Engineer: We have a target and a starting antibody Fv, a heavy and a light variable domain. The target is a transcriptional regulator from Cyanophyceae, and the sequence may be only one domain of it.
Target sequence: MNNSNAYIELLKSFPPRPITVESELIATQETSDSLLDKGELTPDECDYLNLLGMLVYEYEQTLEPIPDIYGVELLNALI
Starting design, heavy and light chains: VH: QVQLVQSGAEVKKPGSSVKVSCKASGYSIAYFRMHWVRQAPGQGLEWIGYISPYYGSTEYNQKFKDKATITADESTNTAYMELSSLRSEDTAVYYCARLTLFNAYWGQGTLVTVSS VL: DIQMTQSPSTLSASVGDRVTITCSASSSVSYLHWYQQKPGKAPKLLIYTASNLASGVPARFSGSGSGTEFTLTISSLQPDDFATYYCHQDYSGPWTFGQGTKVEVK

The two are predicted to dock like this:
Amino acid sequence: MNNSNAYIELLKSFPPRPITVESELIATQETSDSLLDKGELTPDECDYLNLLGMLVYEYEQTLEPIPDIYGVELLNALI
Amino acid sequence: QVQLVQSGAEVKKPGSSVKVSCKASGYSIAYFRMHWVRQAPGQGLEWIGYISPYYGSTEYNQKFKDKATITADESTNTAYMELSSLRSEDTAVYYCARLTLFNAYWGQGTLVTVSS
Amino acid sequence: DIQMTQSPSTLSASVGDRVTITCSASSSVSYLHWYQQKPGKAPKLLIYTASNLASGVPARFSGSGSGTEFTLTISSLQPDDFATYYCHQDYSGPWTFGQGTKVEVK
Repeated sequence: MNNSNAYIELLKSFPPRPITVESELIATQETSDSLLDKGELTPDECDYLNLLGMLVYEYEQTLEPIPDIYGVELLNALI
Repeated sequence: QVQLVQSGAEVKKPGSSVKVSCKASGYSIAYFRMHWVRQAPGQGLEWIGYISPYYGSTEYNQKFKDKATITADESTNTAYMELSSLRSEDTAVYYCARLTLFNAYWGQGTLVTVSS
Repeated sequence: DIQMTQSPSTLSASVGDRVTITCSASSSVSYLHWYQQKPGKAPKLLIYTASNLASGVPARFSGSGSGTEFTLTISSLQPDDFATYYCHQDYSGPWTFGQGTKVEVK
């Protein structure tokens, strides 16, 4: 079965964009959660969900990192 | 920076209840699901359920539906799990976790010991 | 419920060994993750969606597989890698973990 049209309809229903503010993060995560709740995902739905997951992941990488591994490792090295 | 800090270890008698807390910092719990996972001594990980604050709803593994009650308090940015009618087989470390497809943040775990 | 079965349950290995752990699902899953856990610590995400390294995970870790059969590989075991490893599916509720594979010093 050709799923190209179904994937385009997913894109139209919630157009994924790079996340720059918290309200965009929330909307993207809510869309992801709704797909997971549906269950029994088609390959197109999995592709779309993976795209949303990448956007959330990238946004969280831009938050100010306080790498707890650096702090913990430094403390451990001094003790 | 996202951090989940759980309440301390508990020792309980059979038949009692316990409420474990999970305080989040670095984000609002209102906008992401919070999951609970348990690990009995020497055993693997079992998913208990989650709270979805946006929808105001919970989802439970059927095994735990009559055992666990998951709640959240947005004013303190804290999620809770209450275990009722405790039995010795409920002895485990209980974790809260914010799980997304590509990332995971876990609390440090709370040991609940049920003994007479 | 989707059952996740790991093999082996315990694996003895030396530093420098190539380590392979498998995970079999009772039915097809599209989302499979690998966690590392050390005693007294919370699980740590290693691999998400079968083959993608989580942030900060060394390149010696890799994942492969799809459908019902998945593999975690450590190309050259390091002292820090002695731990228990779990596969996890979050594709179909209830979400399930494999029983774990303990990698211990030979």
What does the site look like, and how far can we trust what follows?

Analyst: The site is mostly helical. Along the target's helices run greasy residues, L25, I26, L36, L49, M54, V56 and Y57, interspersed with acids, E22, E30, D33, D37 and E60. A loop at G39, E40 and L41 adds an edge. So the target offers both oily surface and negative charge. Residues are numbered sequentially along each chain. Structures and outcomes alike are computed, not measured, and only experiments could show whether any of these designs binds.

Engineer: The starting design is the reference, then. The first replacement is heavy F102W, in CDR-H3: one aromatic for a larger one. How does it fare?

Analyst: It ranks far lower, so the reference stays. In the reference, heavy F102 packs against target N50, G53, M54 and Y57. With tryptophan, the model finds no placement it can trust. Perhaps the bulkier ring is too large for the space phenylalanine fills.

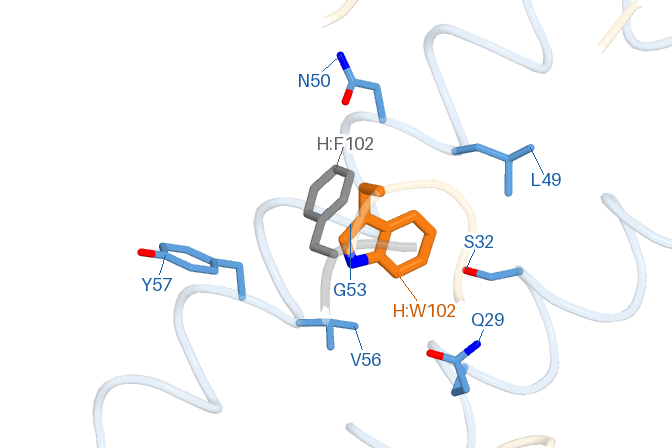
Close-up of heavy F102W near target residues N50, G53 and Y57, with the old side chain gray, the new one orange and the target blue. Here and below, any dashes link polar atoms that lie close in one sampled model; only those that persist from model to model count as bonds in the text.

Engineer: The second round pairs heavy Y54K, in CDR-H2, with light Y31S, in CDR-L1. What happens to the pair?

Analyst: Together they are predicted to be very harmful, and the reference is unchanged. Heavy Y54 has only a faint contact with target E30. Light Y31 does more: it packs on C46, L49 and N50, and hydrogen-bonds to N50 and to the backbone of C46. The variant has no dependable pose. Serine is much too small to replace tyrosine's packing, which may be part of the reason, but the pair can't be split from this result.

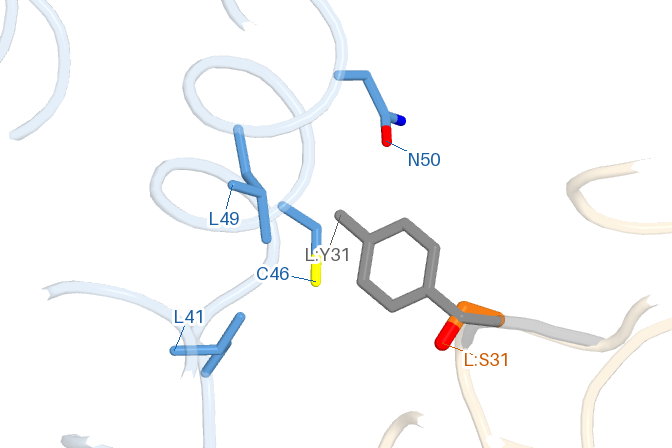
Close-up of light Y31S, laid onto the earlier design's pose, with target residues L41, C46, L49 and N50.

Engineer: Next is heavy R33K, in CDR-H1. The positive charge stays and the head group changes. Is that enough?

Analyst: No, it is predicted to bind far more weakly, and the reference holds. Heavy R33 packs on target D33 and forms salt bridges with both D33 and D37. Lysine could in principle pair with an acid too, yet the model gives no convincing pose for it. Arginine's broader charged group may be better suited to serving two acids at once.

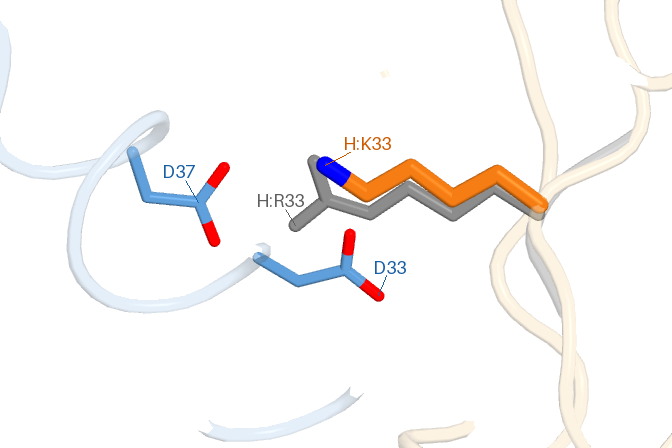
Close-up of heavy R33K, laid onto the earlier design's pose, with target residues D33 and D37.

Engineer: Now heavy L101M, in CDR-H3, one flexible hydrophobic side chain for another. Does the model tolerate it?

Analyst: It ranks far lower, and we keep the reference. Heavy L101 packs on target L49, while the methionine version yields no reliable arrangement. Both side chains are hydrophobic, so the listed contacts don't explain so large a drop.

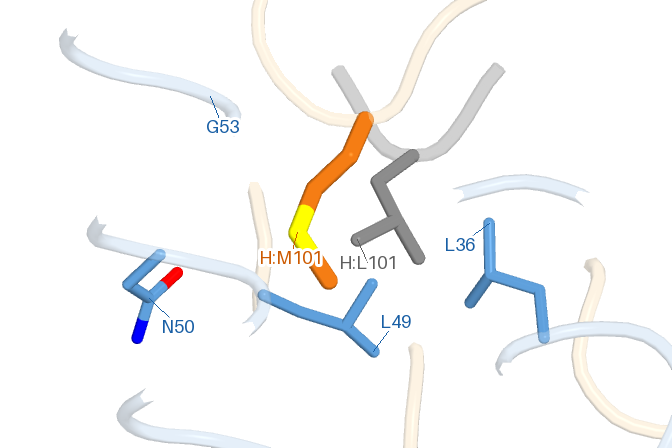
Close-up of heavy L101M near target residues L36, L49, N50 and G53.

Engineer: Then heavy Y31A, in CDR-H1, which strips a large aromatic down to a methyl group. What is the effect?

Analyst: This one ranks far higher and becomes the new reference. Heavy Y31 packed on target I26; A31 packs on L25 instead. Elsewhere, heavy S28 gains a hydrogen bond to E22 and heavy F32 packs on E60. There are losses too: heavy N103 gives up its hydrogen bond to E60, and light Y31 loses its bond to the C46 backbone and its packing on N50. A smaller side chain may let this loop sit closer to the helix, though the mixed contacts don't fully account for the size of the gain.

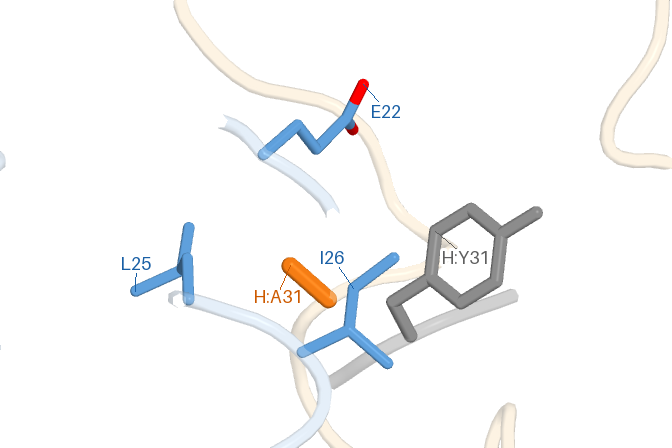
Close-up of heavy Y31A with target residues E22, L25 and I26.

Engineer: So A31 is carried forward. On that background, the round combines heavy R33K with heavy Y54T. Where does it land?

Analyst: It ranks lower, and the reference with A31 stands. This time lysine has a pose: K33 still packs on target D33, but its only salt bridge is with D37, where R33 had one with each acid. Heavy Y54, which in this reference packs on E30 and D33 and hydrogen-bonds to D33 and to the backbone of E30, becomes a threonine that only grazes E30. Both changes shed contacts, which may explain the loss, but their shares can't be separated.

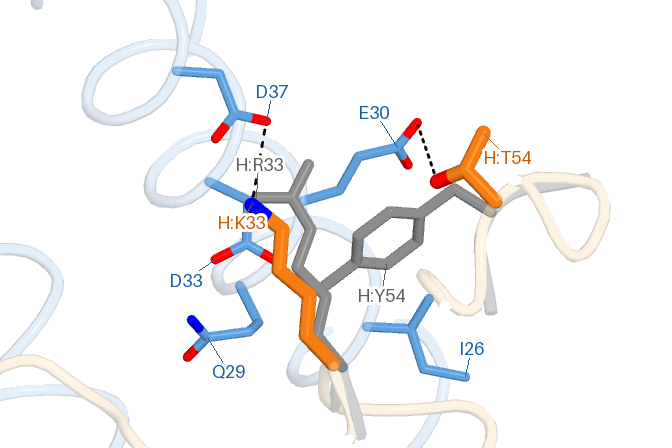
Close-up of heavy R33K plus Y54T with target residues I26, Q29, E30, D33 and D37.

Engineer: What about heavy R33H alone?

Analyst: It is predicted to be very harmful, so nothing is carried forward. Arginine's packing on target D33 and its salt bridges to D33 and D37 are at stake, and the histidine variant has no trustworthy pose. Histidine is shorter and often uncharged, which makes it a doubtful partner for two acids.

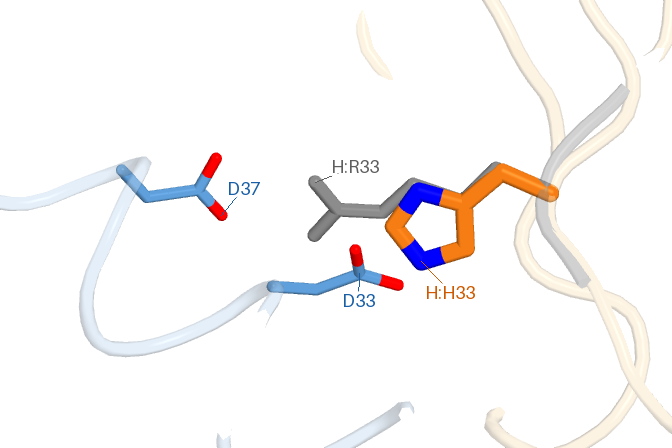
Close-up of heavy R33H, laid onto the earlier design's pose, with target residues D33 and D37.

Engineer: The following round joins heavy R33W with heavy L101A. Same question.

Analyst: The pair is predicted to bind far more weakly, and the reference remains. Tryptophan carries no charge to answer target D33 and D37, and alanine offers much less surface than the leucine that packs on L49. Either could plausibly hurt. The model can't place the variant with confidence, so the blame stays shared.

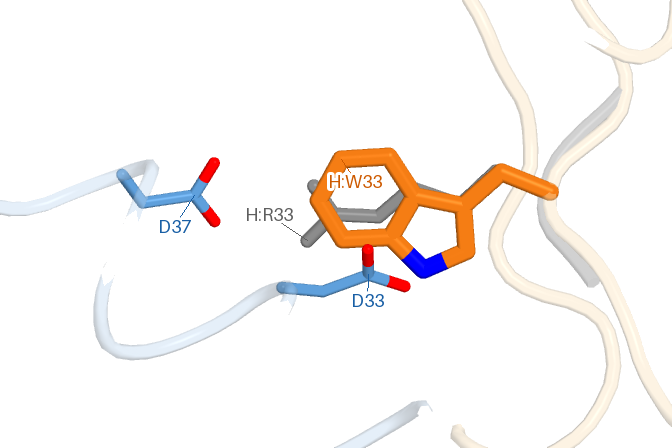
Close-up of heavy R33W, laid onto the earlier design's pose, with target residues D33 and D37.

Engineer: Over to the light chain: S30D, in CDR-L1, which adds a negative charge. Any effect?

Analyst: It is predicted to be harmless, ranking about level, and the reference is kept. Light S30 only skims target L41 and C46, whereas D30 hydrogen-bonds to the backbone of L41. Heavy A31 also picks up packing on I26, while heavy Y54 stops packing on E30. The gains and the loss may roughly cancel.

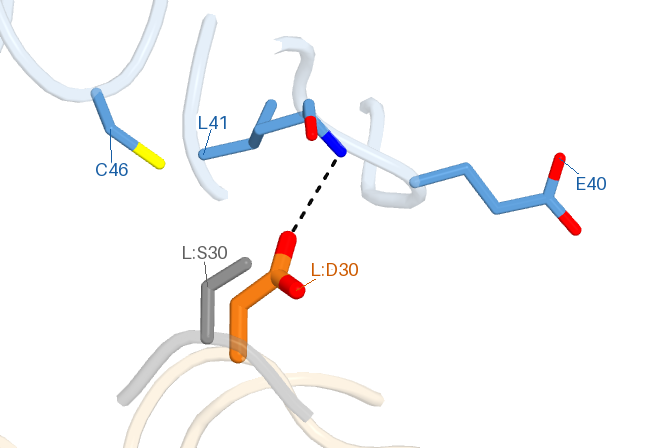
Close-up of light S30D with target residues E40, L41 and C46.

Engineer: Next, heavy F102I in CDR-H3 together with light Y91G in CDR-L3. Both remove an aromatic ring. How does the design respond?

Analyst: It ranks far lower, leaving the reference in place. Heavy F102 packs on target G53 and M54; I102 packs on Y57 instead. Light Y91 packs on G39, E40 and L41 and hydrogen-bonds to the backbone of E40 and L41, but G91 keeps only slight contacts around that loop. The whole pose shifts as well. Losing two rings probably costs packing, though this round doesn't say which loss matters more.

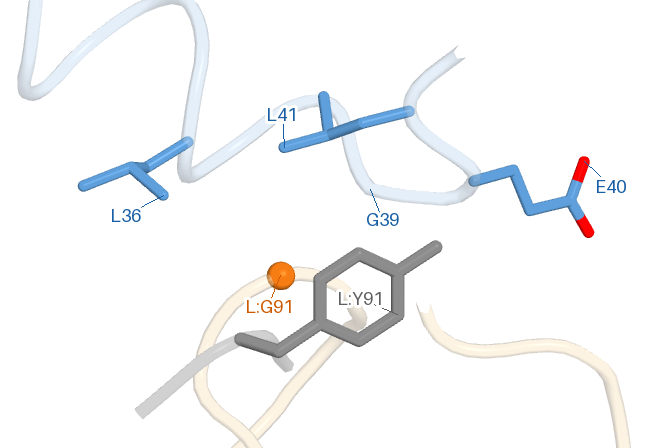
Close-up of light Y91G with target residues L36, G39, E40 and L41.

Engineer: Staying in CDR-L3, light S92G removes a small polar side chain. Does that matter?

Analyst: It does: the variant ranks higher and is the new reference, now with heavy A31 and light G92. Light S92 had no steady contact with the target, while G92 forms a backbone-to-backbone hydrogen bond with L36. Having no side chain may let glycine come close enough for that. Heavy A31 and Y55 also pack on I26, though heavy Y54 no longer packs on E30.

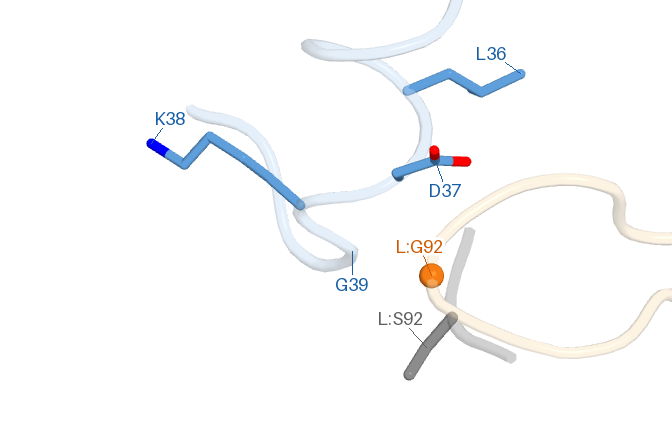
Close-up of light S92G with target residues L36, D37, K38 and G39.

Engineer: From there, heavy Y54F in CDR-H2 takes away just a hydroxyl. Is it missed?

Analyst: Apparently not. The replacement is predicted to make no real difference, and the reference stays. Tyrosine and phenylalanine both pack on target I26 here. Against a greasy partner, the ring probably matters more than the hydroxyl.

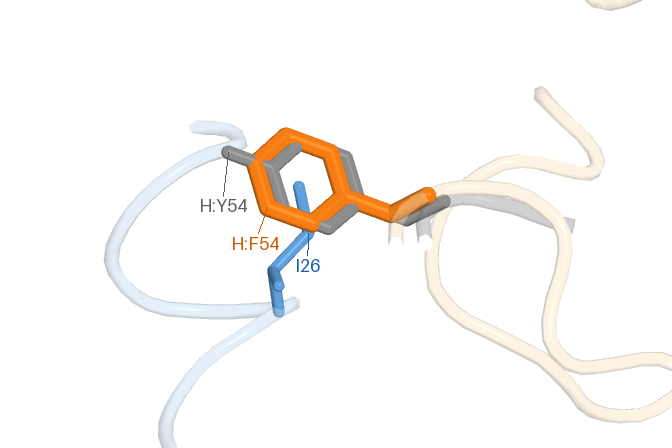
Close-up of heavy Y54F with target residue I26.

Engineer: Now two in CDR-H1, heavy G26N plus heavy R33P. What do the predictions say?

Analyst: That the pair is very harmful; the reference does not move. Heavy G26 has no steady contact with the target, while R33 packs on D33 and bridges D33 and D37. Proline is uncharged and cannot form those salt bridges, which is a likely cause. No pose is convincing, and N26 might contribute too.

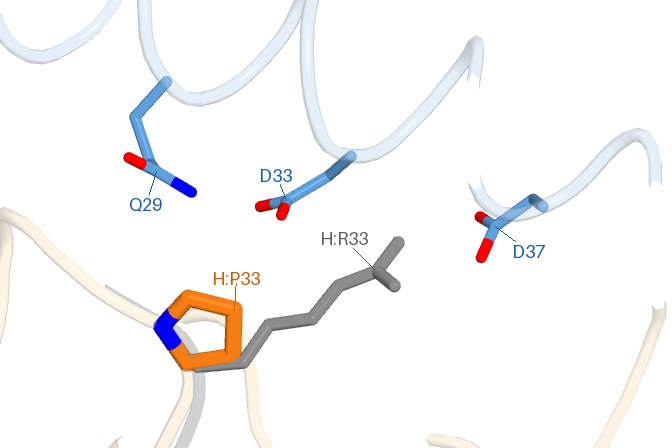
Close-up of heavy R33P, laid onto the earlier design's pose, with target residues Q29, D33 and D37.

Engineer: Two light-chain replacements next: Y31F in CDR-L1 and D90S in CDR-L3. Up, down or level?

Analyst: Level. The pair is predicted to be harmless, and the reference is retained. Light F31 keeps all of Y31's packing, on target L36, L41, C46 and L49, and gives up only the hydrogen bond to N50. At position 90, aspartate and serine alike just brush L36. The preserved aromatic packing may be why so little changes.

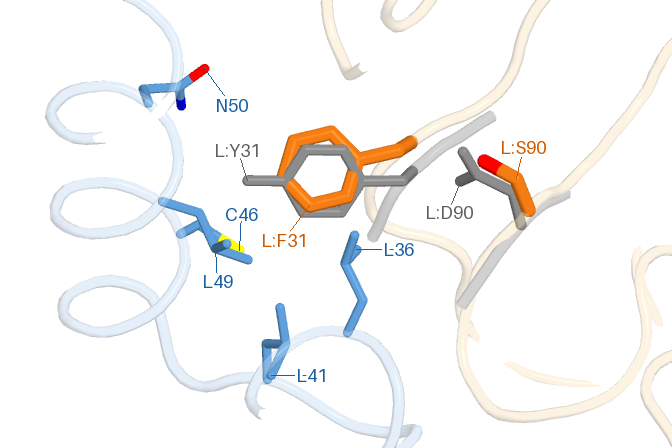
Close-up of light Y31F plus D90S with target residues L36, L41, C46, L49 and N50.

Engineer: And light Y31F again, this time with heavy N103S in CDR-H3?

Analyst: Again there is no meaningful change in rank, and the reference carries on. Light F31 holds the same four packing contacts without the bond to N50. Heavy N103 has only a marginal contact with target Y57, and S103 has no steady one. Heavy F102 gains packing on N50. With so little resting on N103, a neutral result is unsurprising.

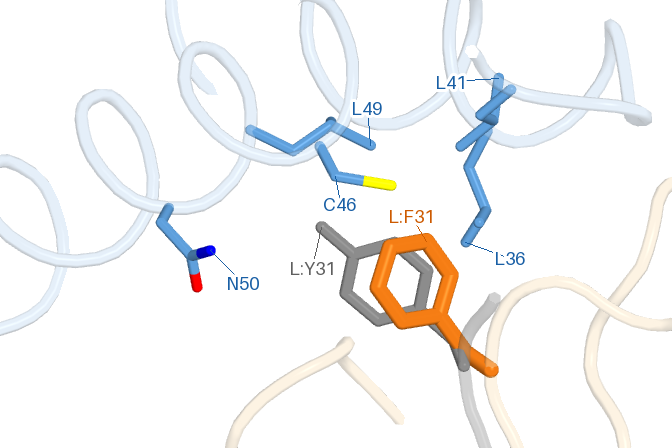
Close-up of light Y31F with target residues L36, L41, C46, L49 and N50.

Engineer: Back to heavy position 31. A31I enlarges the alanine with a branched hydrophobic side chain. Does the extra bulk pay?

Analyst: It is predicted to bind more weakly, so A31 stays in the reference. I31 does add packing on target E22 to that on L25 and I26, but the pose shifts. Heavy S28 loses its hydrogen bond to E22, F32 its packing on E60, and Y54 its packing on I26, although Y54 gains contacts with E30 and D33. The added size may push neighbouring contacts out of place.

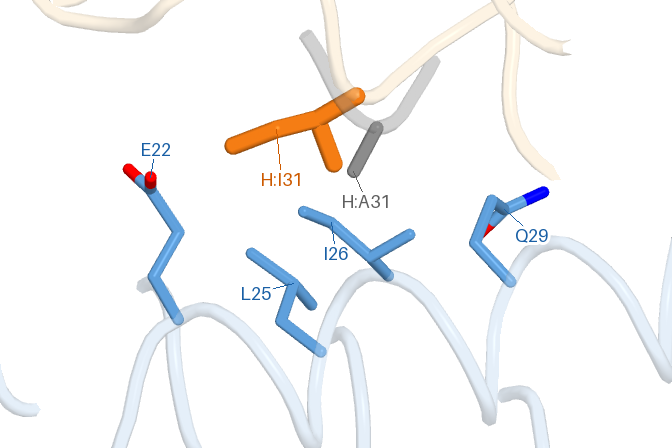
Close-up of heavy A31I with target residues E22, L25, I26 and Q29.

Engineer: One more pair: heavy I29F in CDR-H1 with light Y31F. What comes of it?

Analyst: The pair ranks higher, and both replacements join the reference. Light F31 once more keeps its packing on target L36, L41, C46 and L49 and loses the bond to N50. Heavy position 29 has no steady target contact before or after, but neighbouring S28 now packs on E22. Light Y31F was neutral in two other pairs, which hints that I29F contributes, perhaps indirectly by supporting the loop. Neither was tried alone, so that is only an inference.

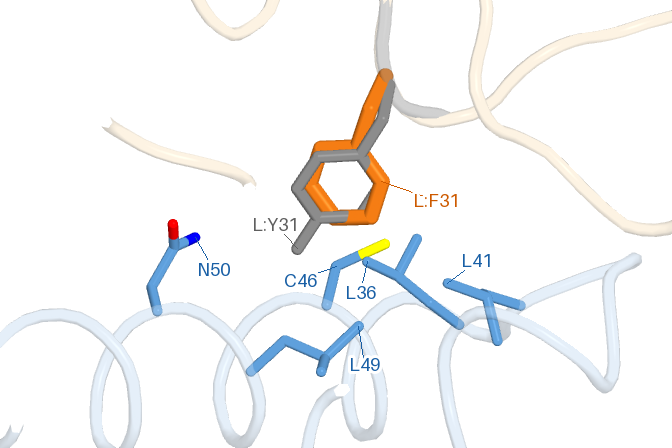
Close-up of light Y31F with target residues L36, L41, C46, L49 and N50.

Engineer: Where does that leave the best design?

Analyst: It is this last reference, which ranks far above the start. It carries heavy I29F and Y31A, and light Y31F and S92G.
Final design, heavy and light chains: VH: QVQLVQSGAEVKKPGSSVKVSCKASGYSFAAFRMHWVRQAPGQGLEWIGYISPYYGSTEYNQKFKDKATITADESTNTAYMELSSLRSEDTAVYYCARLTLFNAYWGQGTLVTVSS VL: DIQMTQSPSTLSASVGDRVTITCSASSSVSFLHWYQQKPGKAPKLLIYTASNLASGVPARFSGSGSGTEFTLTISSLQPDDFATYYCHQDYGGPWTFGQGTKVEVK

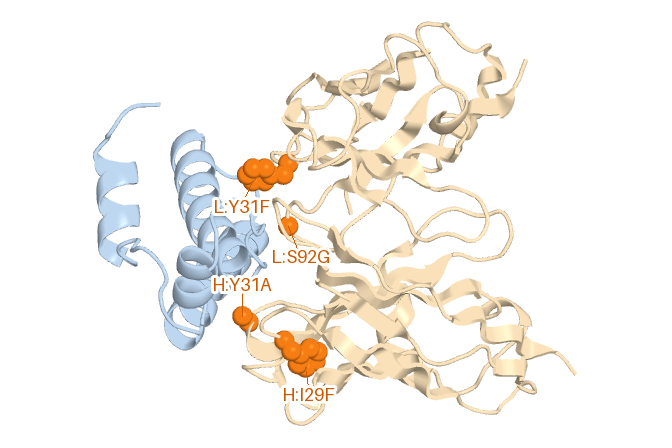
The whole final complex, target pale blue and binder pale orange, with the side chains that differ from the start as orange spheres.

Engineer: What, then, does this target want from a binder?

Analyst: The predictions favor arginine at heavy 33, facing target D33 and D37. Lysine and histidine alone fall far behind, and every pair that replaces this arginine loses too. Heavy R98 also forms a salt bridge, with E60, but was never varied.

Heavy 31 favors a small side chain: alanine outranks tyrosine and, on a later background, isoleucine. It sits by L25 and I26, beside heavy S28, which bonds to E22, and F32, which packs on L25, Q29, V56 and E60.

In CDR-H3, keep phenylalanine at 102 against N50, G53 and M54. Tryptophan is strongly disfavored, and isoleucine fails in a pair. Leucine at 101 is also the safer choice, though its contacts don't explain why.

Heavy 54 wants an aromatic ring for I26, with or without the hydroxyl; lysine and threonine there appear only in losing pairs. Light 31 likewise suits an aromatic against L36, L41, C46 and L49, and phenylalanine serves in place of tyrosine. Serine there fails, but only in a pair. Light Y91 packs along the G39 and E40 loop and is probably worth keeping, with glycine at light 92 beside it.

What to avoid, then, is losing the positive charge opposite D33 and D37, adding bulk at heavy 31, or trading away the aromatic rings that cover the greasy patches.